# Substitutions in a minibinder against a DUF2442 protein

The target is a DUF2442 domain-containing protein from Alphaproteobacteria. Its binding site combines an N-terminal helical stretch with a patch of strands and loops, both mixing nonpolar and charged side chains.

Target sequence: MAELTDAAIDAALERGRLAHAQEPRAAAARYDRGEGLVIVDLENGCVFAFPPRLVAGLDGATADQLAAVRILGRGYGLHWEELDVDLSLPGLMAGRFGPGI

Starting binder, 85 residues long: SEEIENKATILRMSFPQLLKAMGMDPRYEDIMMKLGRKMLEDFAKFLEENPGLSEEEIYELKKEYLRKYYELFLKAVAERKKAEQ

Here is the predicted structure of the unmutated complex.
């Protein structure tokens, strides 16, 4: 594995600044009990939705547990405290729903 | 404050960029997210407790936090791999 360098860290900080300025962020998130979907409203007016069963830590959760979703920070991710699940918004939009174990 | 939250959010978003550059396997994205959340919380708390740091000092602090949480990420990945045996 490559050694972590100051150059890699500096580059990551710059790309983080760009991502903060440019990437879509969540404005709100909820669990729609009727459709069985997590619904995410983006700040740009788009809506993204996904079934919780795609996420290993959410599969099998109760509706009340799923409804407790919160937006992380300034909208970079979603968090379910009781379930200890964090999802990245960019990851979700790229089709990444967390790991399998 | 809002300024502290913005600095912490930028740092938080820099962590995935670093891990991607270092070749992180996407299967460990959940570990990255949890550590990133803790890093953001710790960094923001430190800034609140230490007002008056220069921009240069804050930049160096961001680098120290990225190094620390990268090491924690590697440790967490190693532990998960052992559990998968």
């Amino acid at each position: 594995m490559a050694e972590l360098t100051d150059a890699a860290i500096d580059a990551a900080l710059e790309r983080g600044r760009l991502a903060h300025a440019q990437e879509p962020r969540a404005a709100a998130a909820r669990y729609d009990r009727g459709e069985g979907l997590v619904i995410v409203d983006l700040e740009n007016g788009c809506v993204f939705a996904f079934p919780p069963r795609l996420v290993a830590g959410l599969d099998g959760a109760t509706a009340d547990q799923l409804a407790a979703v919160r937006i992380l920070g300034r909208g970079y991710g979603l968090h379910w405290e009781e379930l200890d699940v964090d999802l990245s918004l960019p990851g979700l939009m790229a089709g990444r729903f967390g790991p399998g174990i | 404050s809002e300024e502290i939250e913005n600095k912490a959010t930028i740092l938080r978003m820099s962590f995935p960029q670093l891990l991607k550059a270092m070749g992180m396997d996407p299967r460990y994205e959940d570990i990255m997210m949890k550590l990133g959340r803790k890093m953001l919380e710790d960094f923001a708390k430190f800034l609140e407790e230490n007002p008056g740091l220069s921009e240069e000092e804050i930049y160096e602090l961001k680098k120290e936090y990225l190094r620390k949480y990268y090491e924690l990420f590697l440790k967490a990945v190693a532990e998960r791999k052992k559990a998968e045996q």

All structures and outcomes here are computed rather than measured, so real binding may differ. Each mutant is compared with the working design, the best binder up to that point.

## Y70R

Binder Y70, in helix 3, rests against target L4. What happens when arginine replaces the aromatic ring?

Prediction: The substitution is predicted to be tolerated, but is not kept. R70 still meets target L4, probably through its hydrocarbon stem, so the ring appears dispensable for this contact.

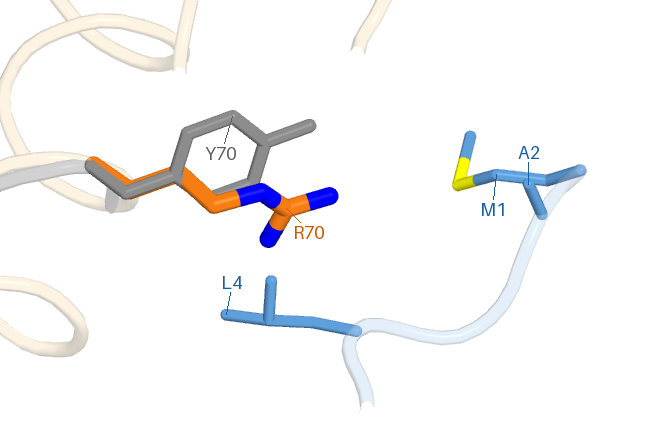
Y70R beside target M1, A2 and L4, with the old side chain gray, the new one orange and target residues blue. Each close-up shows one of several predicted models, with close polar atoms joined by dashes; only those that persist from model to model count as bonds in the text.

## K34R

In helix 2, binder K34 lies against target D84 and hydrogen bonds to its backbone. How does a different positive side chain fare?

Prediction: Expected affinity is about the same, and lysine stays. R34 only grazes target D84 and D86, suggesting that the lost backbone bond contributes little.

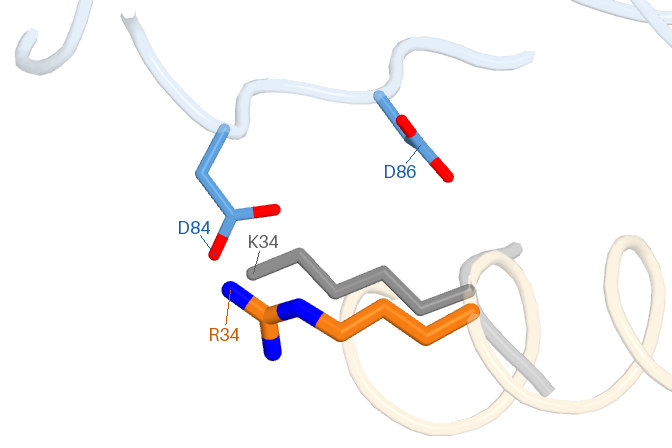
K34R with target D84 and D86.

## D30Y

Binder D30, also in helix 2, touches target P99. What does a tyrosine do here?

Prediction: This mutant is a better predicted binder and becomes the working design. Y30 keeps the same partner, and an aromatic face plausibly suits the nonpolar proline ring better than a carboxylate does.

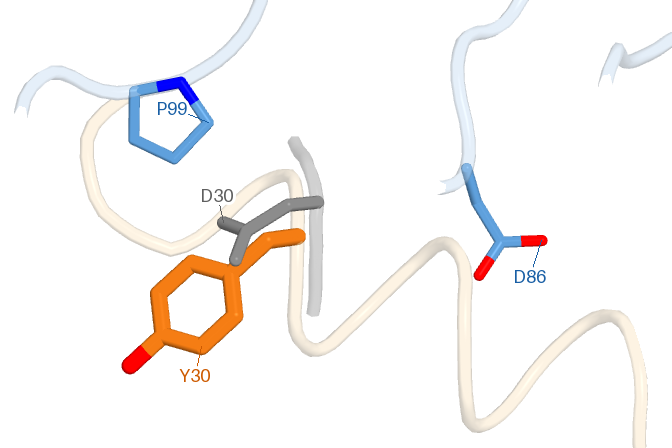
D30Y with target D86 and P99.

## K62I

Binder K62 reaches from helix 3 to target L13. What follows from placing isoleucine opposite this leucine?

Prediction: The substitution is expected to reduce affinity and is dropped. I62 hardly reaches target L13, and nearby binder Y59 and K63 lose polar links to target D10 and D6, respectively. Reach may matter more here than hydrophobicity.

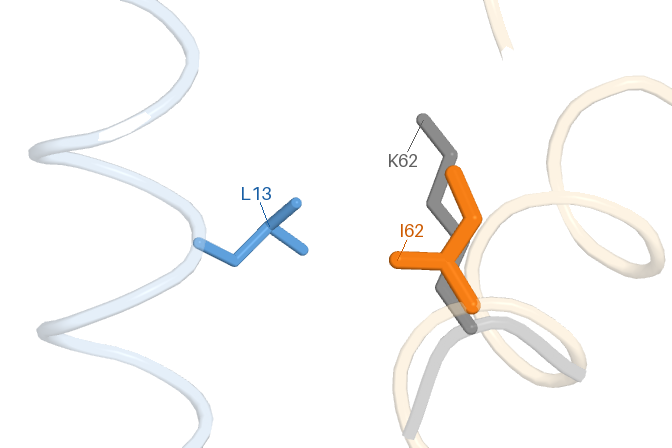
K62I with target L13.

## S14Q

In helix 1, binder S14 hydrogen bonds to the backbone of target A12 and touches target L13. How does the longer glutamine compare?

Prediction: The predicted effect is negative, so serine remains. Q14 bonds to the backbone of target L13 instead and contacts target G16, while binder T9 and I10 lose contact with target H20 and R17, respectively. Extra bulk probably disturbs the close fit between the helices.

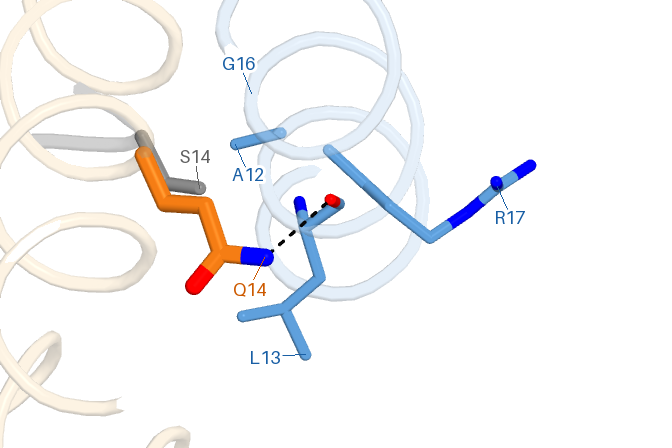
S14Q with target A12, L13, G16 and R17.

## E29L

Binder E29, in helix 2, forms a salt bridge with target R96. What if leucine takes its place?

Prediction: Leucine is expected to hurt and is discarded. L29 settles against target G100 and I101, but these contacts apparently do not repay the lost charge pair. Binder M33 also loses touch with target Y76.

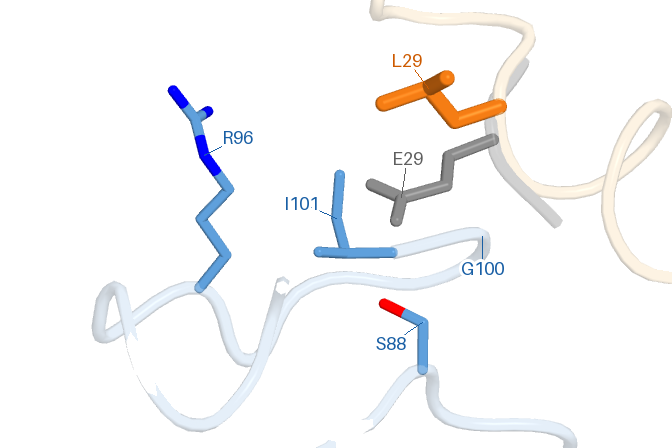
E29L with target S88, R96, G100 and I101.

## R37K

From helix 2, binder R37 forms salt bridges with target D84 and D86 and lies against target L72 and H79. Does it matter if lysine supplies the charge?

Prediction: The mutant is a poorer predicted binder, and arginine stays. K37 still touches target L72 and hydrogen bonds to target H79, but pairs with target E81 in place of the aspartates. Arginine's broad guanidinium group likely spans those acids in a way that lysine's amine cannot.

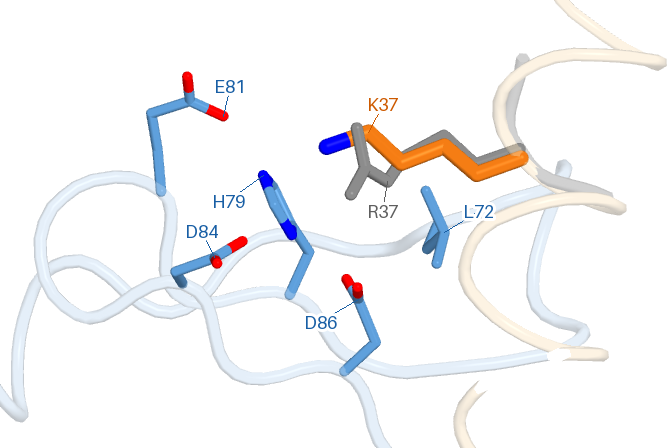
R37K with target L72, H79, E81, D84 and D86.

## L18M

Binder L18, in helix 1, nestles among target L4, A8 and A12. What is the effect of the more flexible methionine?

Prediction: The substitution is predicted to be damaging and is not retained. M18 keeps target L4 and A12 but loses A8, and neighbouring binder Q17 parts from target A12. Branched leucine seems to fill this nonpolar patch more snugly.

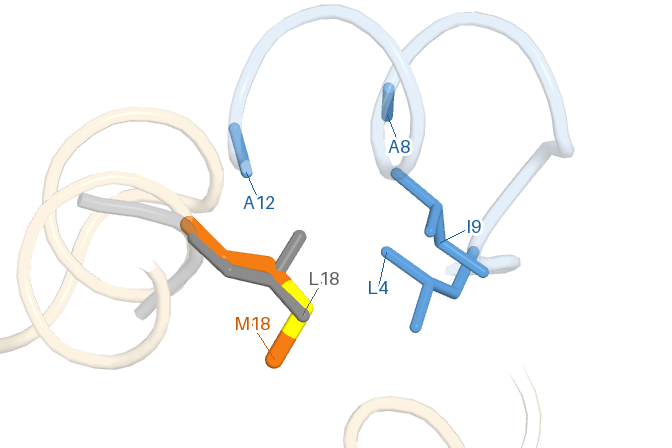
L18M with target L4, A8, I9 and A12.

## R12M

Binder R12, in helix 1, leans on target Y76. How does an uncharged methionine fare there?

Prediction: Methionine is expected to enhance affinity and joins Y30 in the working design. M12 contacts target L72 as well as Y76, so a nonpolar chain probably matches this surface better than a charged one. Elsewhere, binder R37 gains a hydrogen bond to target H79, while binder E5 loses its salt bridge to target R74.

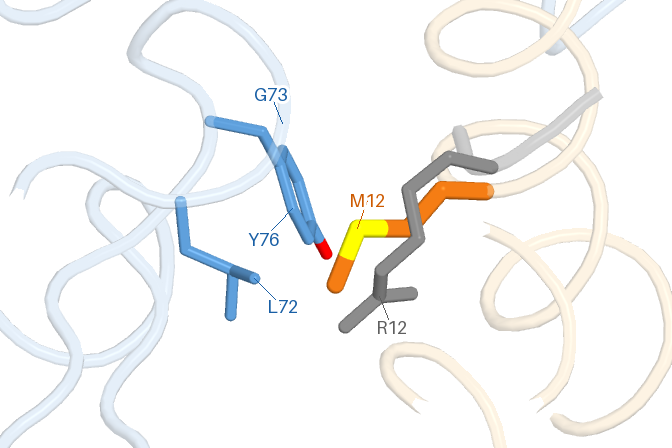
R12M with target L72, G73 and Y76.

## S14M, R37Y and K62W

Binder S14 bonds to the backbone of target A12, binder R37 bridges target D84 and D86, and binder K62 touches target L13. What happens when they become methionine, tyrosine and tryptophan?

Prediction: This mutant is a far poorer predicted binder and is set aside. M14 contacts target I9, A12 and L13 without the backbone bond, Y37 retains only target L72, and W62 finds no lasting partner. Binder M12 also loses target L72 and Y76. The missing salt bridges are a plausible cause, though no single substitution can be assigned the blame.

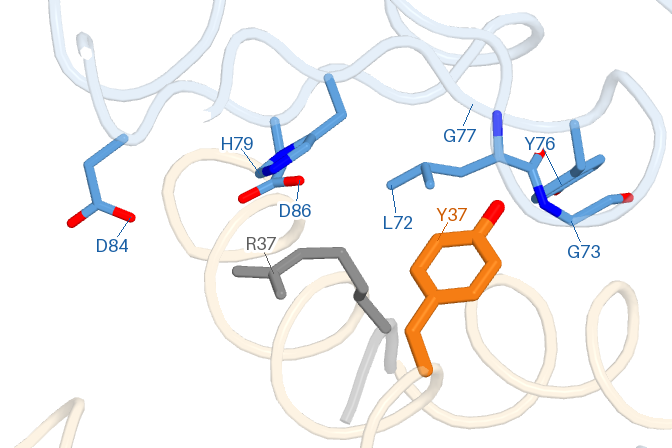
R37Y with target L72, Y76, H79, D84 and D86.

## P16A, Y30D and L74K

Binder P16, in helix 1, touches target Y76, and binder Y30 touches target P99, while binder L74, in helix 3, has no consistent target contact. What comes of substituting alanine, the original aspartate and lysine, respectively?

Prediction: The combination is predicted to be advantageous, and all three substitutions enter the working design. A16 only brushes target Y76, D30 still meets target P99, and K74 has no regular partner. These contacts do not explain the gain. Alanine may steady the helix and lysine may suit an exposed position, perhaps outweighing the loss of the previously favorable tyrosine, but their effects are not separated.

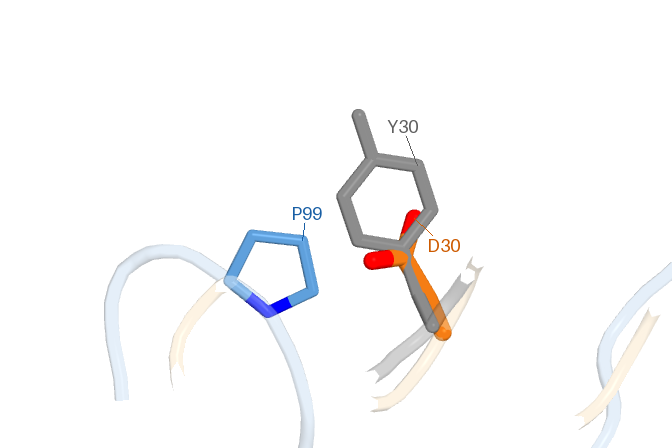
Y30D with target P99.

## M22L, M33H and R37H

Binder M22, in helix 1, touches target L4. In helix 2, binder M33 lies across target Y76, D86, L87 and S88, and binder R37 pairs with target D84 and D86. How do leucine at the first position and histidine at the others compare?

Prediction: The predicted effect is strongly negative, leaving the working design unchanged. L22 keeps target L4 and adds a backbone hydrogen bond with target A2. However, H33 holds only target S88, and H37 touches target L72 and H79 without salt bridges. The shorter, mostly neutral histidines probably cover the strands poorly, although neither is tested alone.

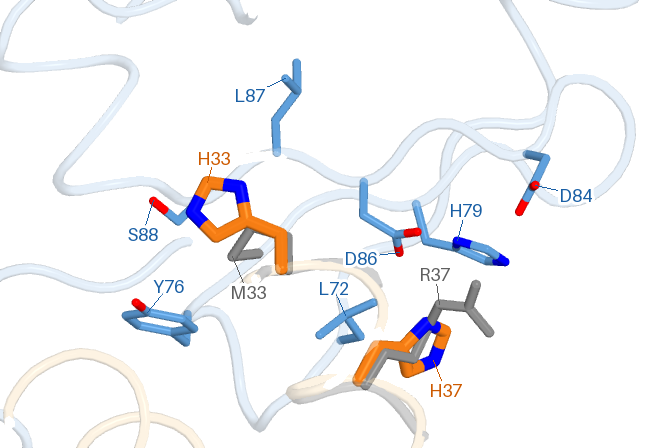
R37H and M33H with target L72, Y76, H79, D84, D86, L87 and S88.

## K63N

Binder K63, in helix 3, forms salt bridges with target D6 and D10 and touches target I9. What does neutral asparagine change?

Prediction: Little change in affinity is expected, and lysine stays. N63 hydrogen bonds to target D6 and still meets target I9. The salt bridges may add little beyond that, as is common where water competes for charged groups.

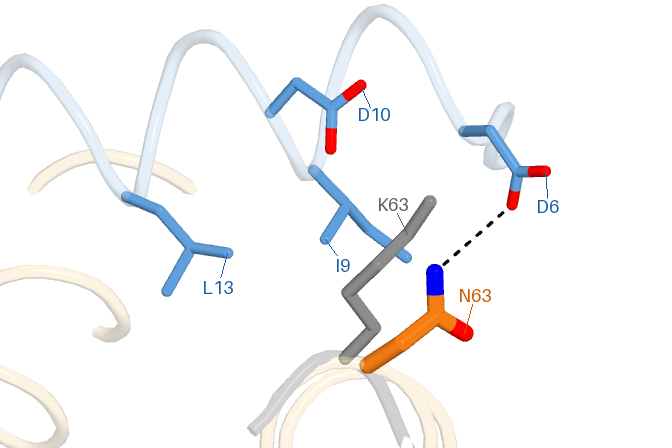
K63N with target D6, I9, D10 and L13.

## Y59K

Binder Y59, in helix 3, hydrogen bonds to target D10 and rests on target L13. What if lysine faces that aspartate instead?

Prediction: The mutant is a comparable predicted binder and is not adopted. K59 makes only glancing contact with target D10, and binder K63 loses its bridge to target D6. The tyrosine's contacts therefore seem to be secondary.

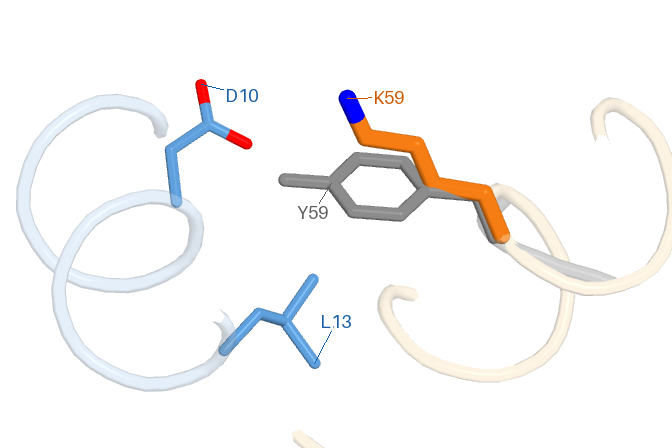
Y59K with target D10 and L13.

## M22T, K63R and R67H

Binder M22 touches target L4, and binder K63 pairs with target D6 and D10. Binder R67, a turn further along helix 3, pairs with target D6 and touches target I9. How do threonine, arginine and histidine fare in their places?

Prediction: Together they are predicted to be tolerated, but are not carried forward. T22 merely skims target M1, R63 preserves the salt bridges, and H67 contacts target L4 and I9 without a charge pair. This region may be permissive, or gains and losses may cancel.

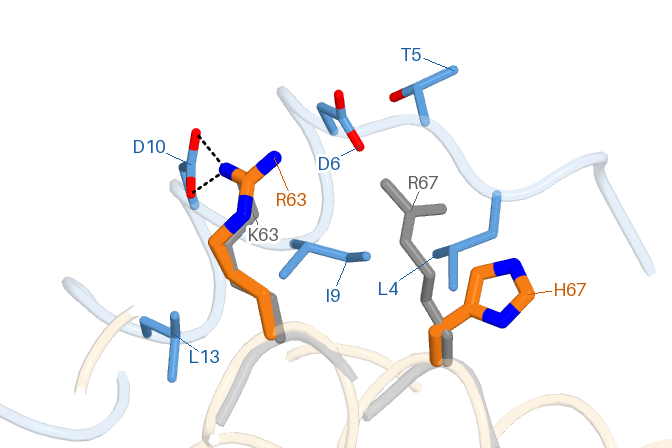
K63R and R67H with target L4, D6, I9 and D10.

## P26Q

Binder P26 sits in a loop, just within reach of target R96. What does glutamine do here?

Prediction: The predicted effect is neutral, so proline remains. Q26 makes fuller contact with target R96, but this apparently adds little.

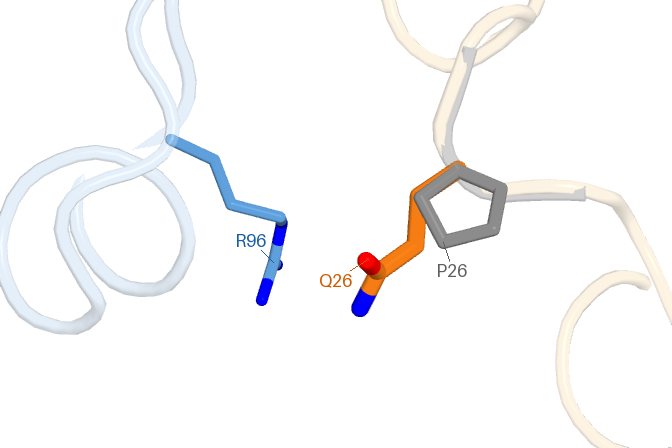
P26Q with target R96.

## L66I

Binder L66, in helix 3, contacts target L13. What happens with isoleucine, which branches closer to the backbone?

Prediction: The substitution is expected neither to help nor to hurt, and leucine stays. I66 touches target I9 instead, probably trading one nonpolar contact for another of similar value.

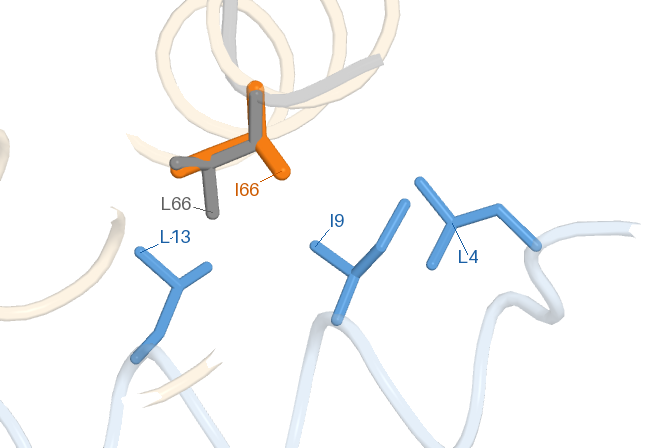
L66I with target L4, I9 and L13.

## The resulting design

The overall best is the working design formed by P16A, Y30D and L74K. Because binder position 30 returns to aspartate, it differs from the start by R12M, P16A and L74K. It is a far better predicted binder than the starting design, and its interface is modelled with confidence.

Final sequence: SEEIENKATILMMSFAQLLKAMGMDPRYEDIMMKLGRKMLEDFAKFLEENPGLSEEEIYELKKEYLRKYYELFKKAVAERKKAEQ

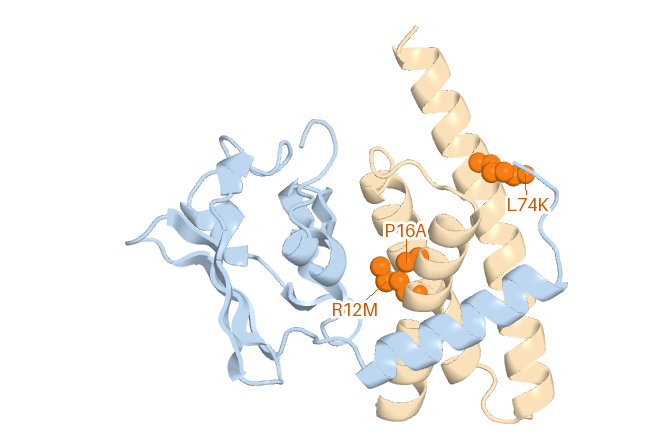
The whole final complex, with the target pale blue, the binder pale orange and side chains that differ from the start as orange spheres.

## What does this target want from a binder?

Against the target's strands and loops, the predictions favor arginine at binder position 37 to bridge target D84 and D86, and glutamate at 29 to pair with target R96. They also favor methionine at binder position 12, beside target L72 and Y76. Binder M33 covers the adjoining surface, though its contribution is not isolated.

Along the target's N-terminal helix, they favor a small hydrogen-bonding serine at binder position 14, leucine at 18 and the long lysine at 62. Binder A16 and K74 are supported only as part of a combination, and tyrosine at 30 is favorable alone but not required. Binder positions 26, 34, 59, 63, 66 and 70 accept the single substitutions tried.

The predictions argue against adding bulk at binder position 14, exchanging the charged residues at 29 or 62 for branched nonpolar ones, and assuming that conservative substitutions such as R37K and L18M are harmless.